# Mutating a minibinder against a bacterial glutathione peroxidase

The target is a bacterial glutathione peroxidase.

Target sequence: MNEASKTMSDQFPDRLSVNPSSPYYNEEILARDVGIRFKGVEKTNVEEYCISEGWVRVTAGNAKDRFGNPLTIKVHGPVEPYFRDKAAS

Starting binder sequence: SEVEEEVEDNELLDKIAEILKGRNMTIPFELEKDGRTWRAFLEAKGGKARLKLVGKKISKKEVRDVLKLFSNGILEIAKEEVKAAEKKEEEQ

All structures and binding effects described here are computed predictions, not measurements.

1. The binder mutation F29→Y, in strand 2, is predicted to be neutral. Both rings lie against target I73, and the added hydroxyl finds no partner on the target. The starting design remains the parent sequence, the best design so far and the basis for the next mutant.

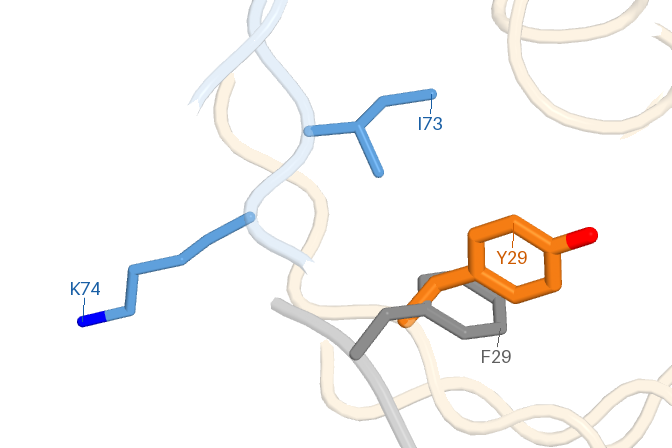
F29→Y near target I73 and K74, with the old side chain in gray, the new one in orange and target residues in blue. Only one of the repeated predictions is pictured each time, with dashes for its possible hydrogen bonds; only those that persist from model to model count as bonds in the text.

2. In binder helix 2, V66→L is predicted to be beneficial. Neither side chain makes a lasting contact with the target, so the contacts do not explain the gain, although the larger leucine might improve packing within the binder. L66 joins the parent sequence.

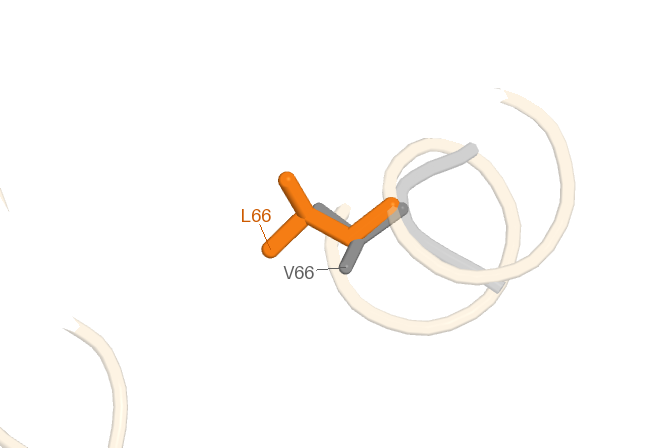
V66→L, with no target residue close enough to be drawn.

3. Combining L31→S in strand 2 with I77→L in helix 2 is predicted to be deleterious. Binder L31 rests on target I73, whereas serine only grazes target T72. Binder residue 77 keeps target V75 but loses I73, and binder E32 loses a hydrogen bond to target T72. Reduced hydrophobic cover of I73 is a plausible cause, but neither mutation can be blamed alone. Both are discarded.

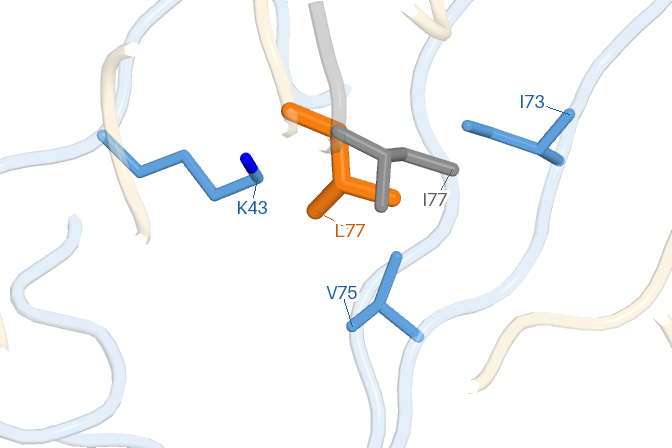
I77→L near target K43, I73 and V75.

4. The helix 2 mutant carrying G73→M and I77→M is predicted to be neutral. Where glycine hardly reaches the target, binder M73 spreads over target V58, T59, A60, T72 and I73, and binder M77 preserves the contacts with target I73 and V75. Binder F29 and L31 lose their hold on I73, however, so the new packing may simply replace the old. The parent sequence stands.

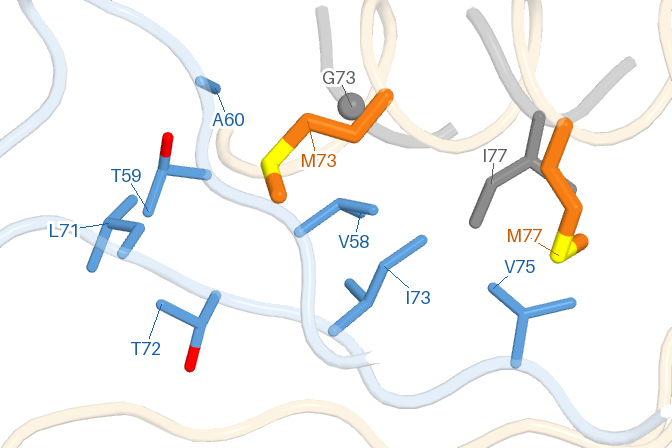
G73→M and I77→M near target V58, T59, A60, T72, I73 and V75.

5. Pairing K33→R in strand 2 with E80→Q in helix 2 has a neutral predicted effect. Arginine lies on target L71 just as lysine does. Binder Q80 turns a glancing contact into packing against target V41 and K43, with hydrogen bonds to the target backbone at F38 and V41. Such bonds may only repay the cost of displacing water. Neither mutation is kept.

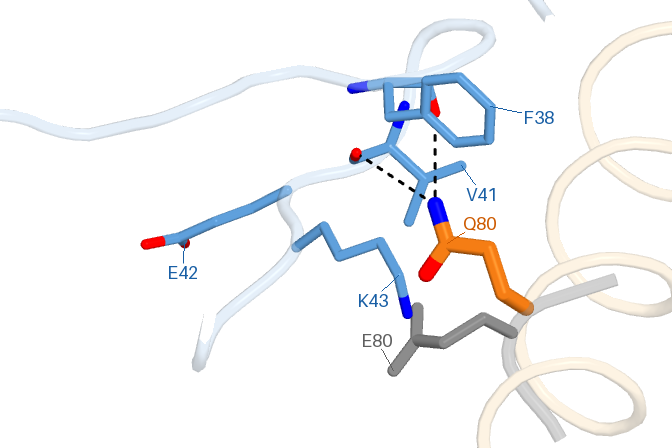
E80→Q near target F38, V41, E42 and K43.

6. Together, F70→Y and A84→L in helix 2 are predicted to be neutral. Tyrosine occupies the same patch as phenylalanine, formed by target A60, L71 and I73. Leucine settles against target K39 and V41, which alanine only brushes, but binder E32 loses its hydrogen bonds to target T72. These changes may cancel, and the parent sequence is retained.

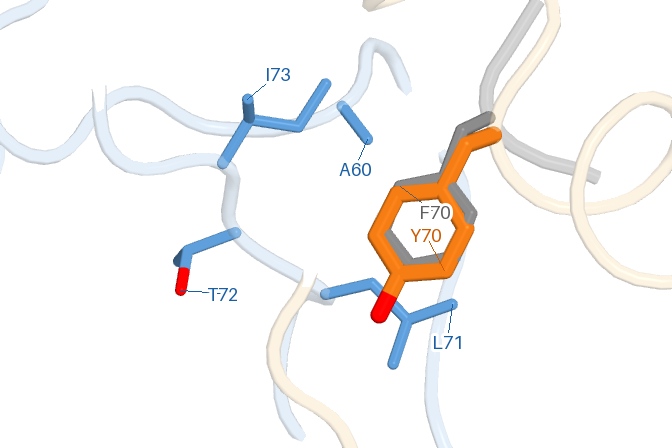
F70→Y near target A60, L71, T72 and I73.

7. For L67→V with N72→D, both in helix 2, the predicted effect is beneficial. Binder position 67 has no stable target contact before or after, and position 72 gives up a faint one with target G61. Binder E32 gains packing against target K74, but the contacts offer no clear explanation, and the two contributions cannot be separated. Both mutations enter the parent sequence.

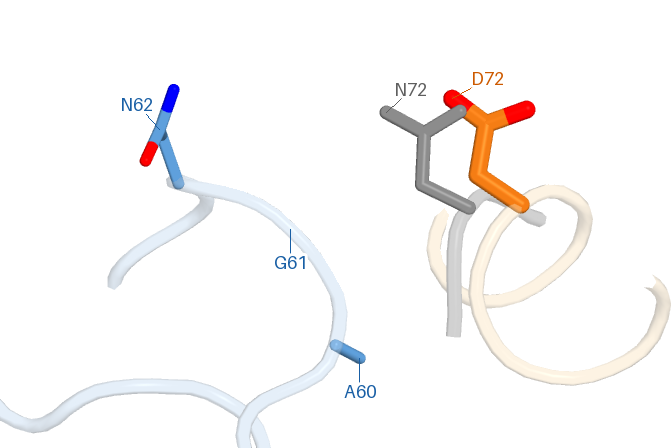
N72→D near target A60, G61 and N62.

8. The strand 2 mutation K33→A is predicted to be neutral. Lysine leans on target L71, while alanine only skims L71 and D65. The adjacent binder loop residue, D34, gains hydrogen bonds to target D65 and R66, which may compensate. A long side chain at binder position 33 thus seems dispensable, though the parent sequence keeps its lysine.

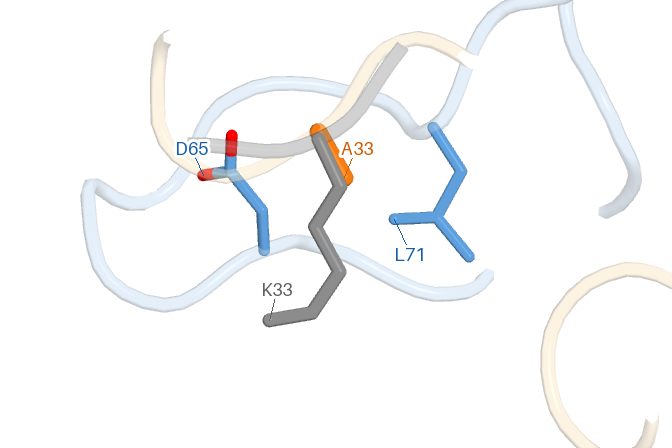
K33→A near target D65 and L71.

9. In helix 2, E80→Y is predicted to make no appreciable difference. The ring lies against target K43, which the glutamate scarcely reaches, while binder A84 loses contact with target K39. As with glutamine in mutant 5, extra contact from this position brings no evident reward, and the mutation is dropped.

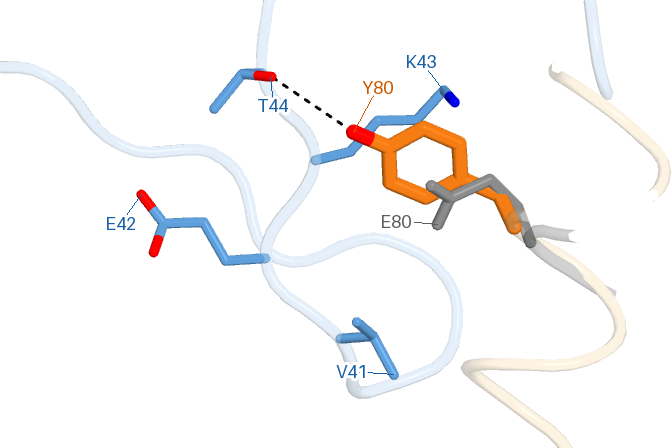
E80→Y near target V41, E42, K43 and T44.

10. The helix 2 mutation F70→K is predicted to be strongly deleterious. Phenylalanine covers target A60, L71 and I73, whereas the lysine mutant cannot be placed reliably on the target, so its contacts are unknown. A likely inference is that this nonpolar patch cannot accommodate a charge in place of the ring. The binder keeps F70.

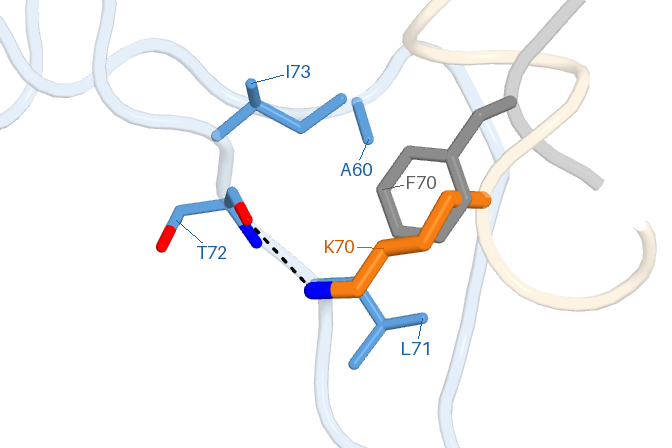
F70→K near target A60, L71, T72 and I73.

11. With K33→M in strand 2, the prediction is neutral. Methionine rests on target L71 as lysine does, but carries no charge. Together with the arginine and alanine mutants, this suggests that binder position 33 depends little on either charge or length. The parent sequence is unchanged.

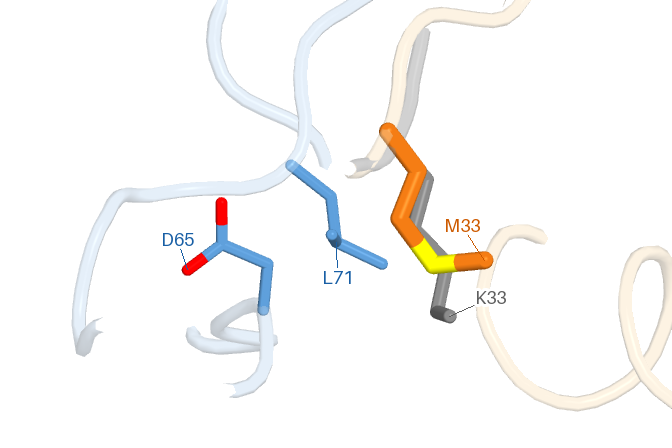
K33→M near target D65 and L71.

12. R39→T in binder strand 3 and G55→A in strand 4 are jointly predicted to be neutral. Neither position engages the target in either form. Binder F29 slips off target V75 and binder E81 stops packing against target K39, apparently at little cost. The pair is not carried forward.

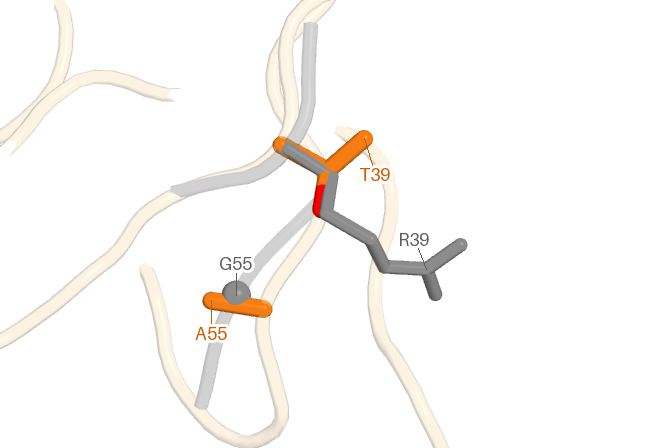
R39→T and G55→A, with no target residue close enough to be drawn.

13. A84→D, in helix 2, is predicted to be deleterious. Aspartate keeps alanine's contact with target K39 and adds a salt bridge to it. The packing lost elsewhere matches that lost in neutral mutant 12, so it is an unlikely explanation. Repulsion from the nearby binder E80 and E81, or aspartate's low helix propensity, may outweigh the salt bridge. Alanine stays.

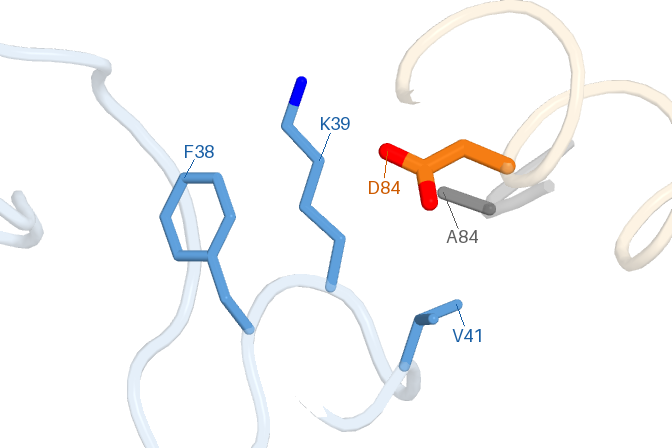
A84→D near target F38, K39 and V41.

14. For F70→W in helix 2, the predicted effect is strongly deleterious. Tryptophan still covers target A60, L71 and I73 and adds a hydrogen bond to the target backbone at T72. Binder E32, meanwhile, loses a hydrogen bond to T72 and exchanges its packing against target K74 for a salt bridge. The bulkier ring may disturb the fit of the neighboring strands, and it is rejected.

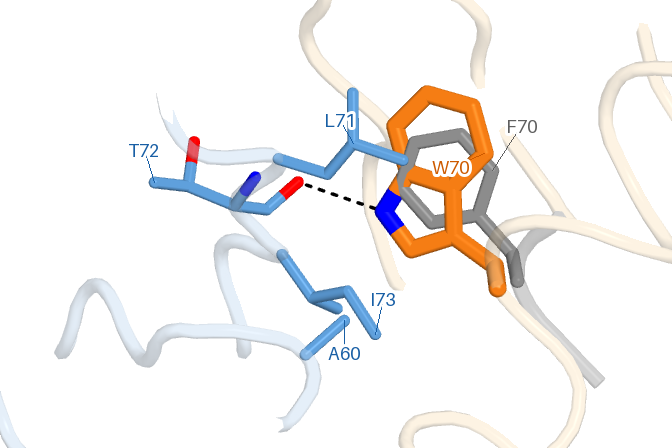
F70→W near target A60, L71, T72 and I73.

15. At the same binder position, F70→V is predicted to be strongly deleterious. Valine retains target A60 and L71 but no longer reaches I73, and a new contact between binder L69 and target A63 does not rescue the mutant. Hydrophobicity alone appears insufficient when the side chain is too short to span the patch. F70 remains.

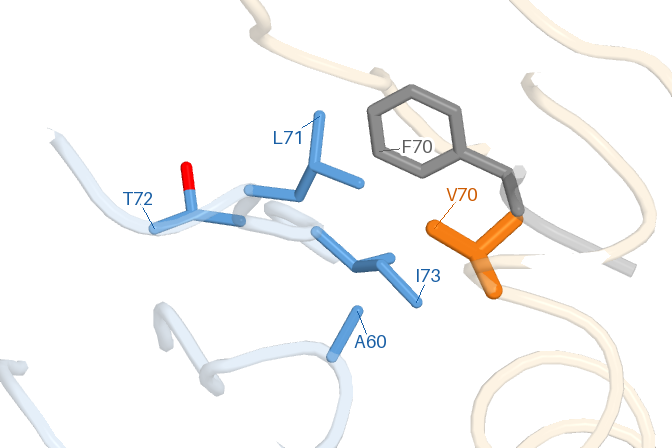
F70→V near target A60, L71, T72 and I73.

16. The helix 2 pair E81→I and K83→D is predicted to be deleterious. Isoleucine forfeits the glutamate's salt bridge and packing with target K39, and aspartate loses the lysine's light touch on target V41. Binder A84 also shifts from K39 to V41. Releasing K39 may account for the decline, although neither mutation is tested alone. Both are discarded.

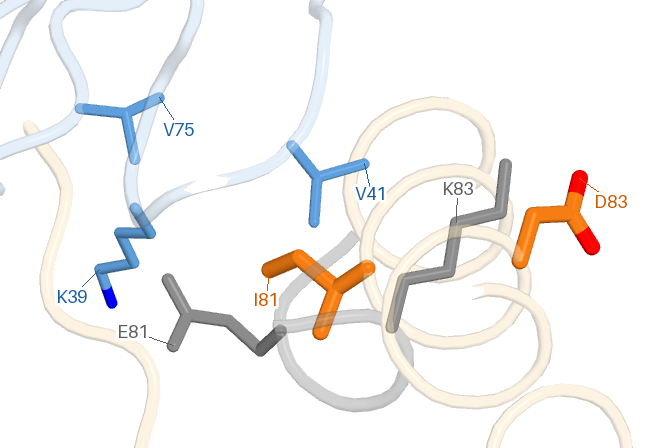
E81→I and K83→D near target K39, V41 and V75.

17. F70→M in helix 2 is predicted to be neutral. Methionine spans target A60, L71 and I73, as phenylalanine does, and also meets target T72. An aromatic ring therefore seems unnecessary if a flexible nonpolar chain can cover the same surface without tryptophan's bulk. The parent sequence keeps phenylalanine.

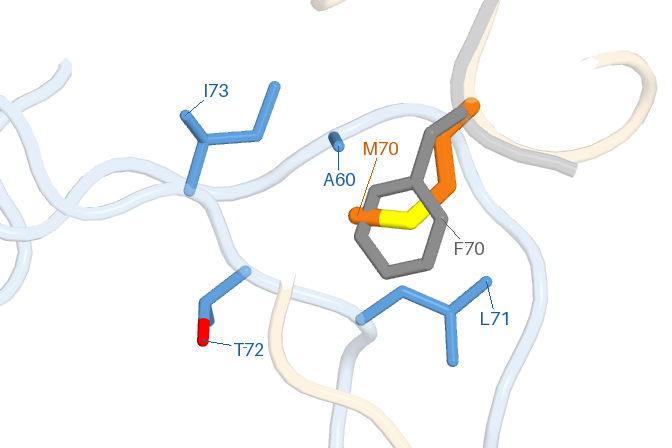
F70→M near target A60, L71, T72 and I73.

18. In strand 2, L31→F has a deleterious predicted effect. Both residues sit against target I73, so the contacts do not reveal why. The larger, more rigid ring may fit less well between the binder and the target strand. Leucine is retained.

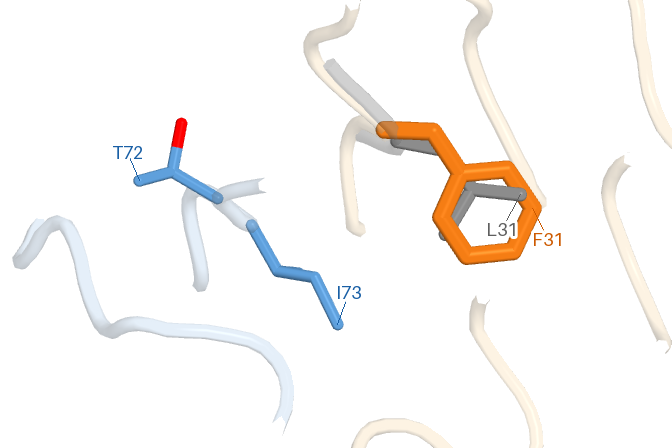
L31→F near target T72 and I73.

19. The strand 2 mutation E32→V is predicted to be beneficial. Valine gives up the glutamate's salt bridge to target R57, side-chain hydrogen bond to T72 and packing against K74, but keeps the backbone hydrogen bond with T72. Binder E30 loses its salt bridge to target K74, while binder D34 gains hydrogen bonds to target D65 and R66. Valine favors a strand conformation and may steady the backbone pairing enough to outweigh the losses. V32 joins the parent sequence.

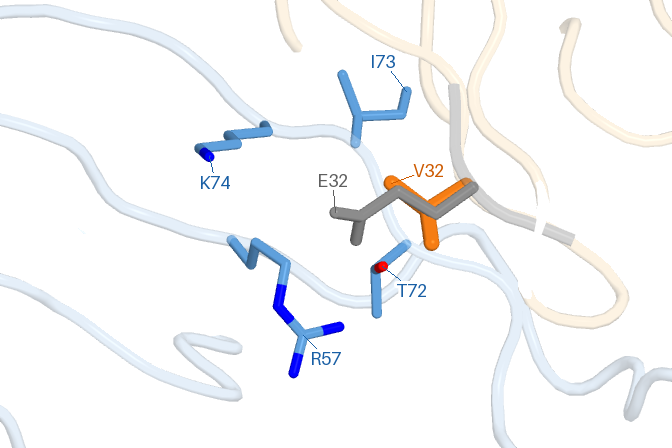
E32→V near target R57, T72, I73 and K74.

The best design overall is mutant 19, which carries E32→V, V66→L, L67→V and N72→D. Together these mutations are predicted to be strongly beneficial relative to the starting design, and the interface is modelled with confidence.

Final binder sequence: SEVEEEVEDNELLDKIAEILKGRNMTIPFELVKDGRTWRAFLEAKGGKARLKLVGKKISKKEVRDLVKLFSDGILEIAKEEVKAAEKKEEEQ

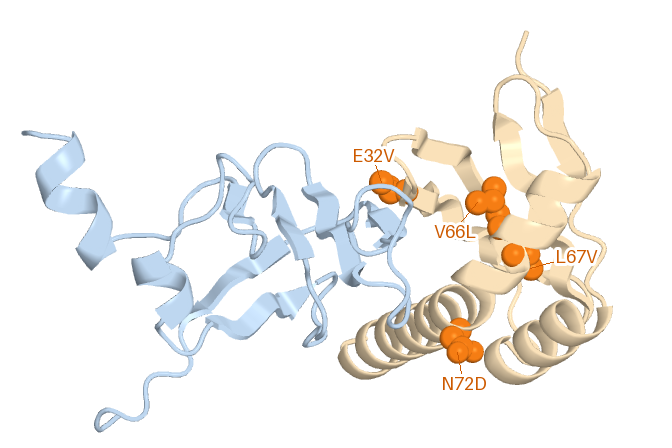
The final complex, with the target in pale blue, the binder in pale orange and side chains that differ from the start as orange spheres.

The predictions favor a binder that pairs with the target's strand and covers the nonpolar surface around target I73. Binder positions 30 and 32 supply backbone hydrogen bonds to target K74 and T72, with valine preferred to glutamate at 32, and binder D34 extends the interface to the target loop at D65 and R66. Binder position 70 is the most sensitive site tested. It calls for a largely nonpolar side chain that spans target A60, L71 and I73, such as phenylalanine, methionine or, judging from a double mutant, tyrosine. Phenylalanine or tyrosine at binder position 29, leucine at 31 and a hydrophobic residue such as isoleucine at 77 complete the cover of I73.

Around this core, the predictions support keeping binder E81 opposite target K39, while binder positions 33 and 80 accept varied side chains without gain. They also favor binder L66 and the combination of V67 with D72, although none of these holds a steady contact with the target. They disfavor lysine, valine or tryptophan at binder position 70, phenylalanine at 31 and aspartate at 84, as well as the pairs S31 with L77 and I81 with D83.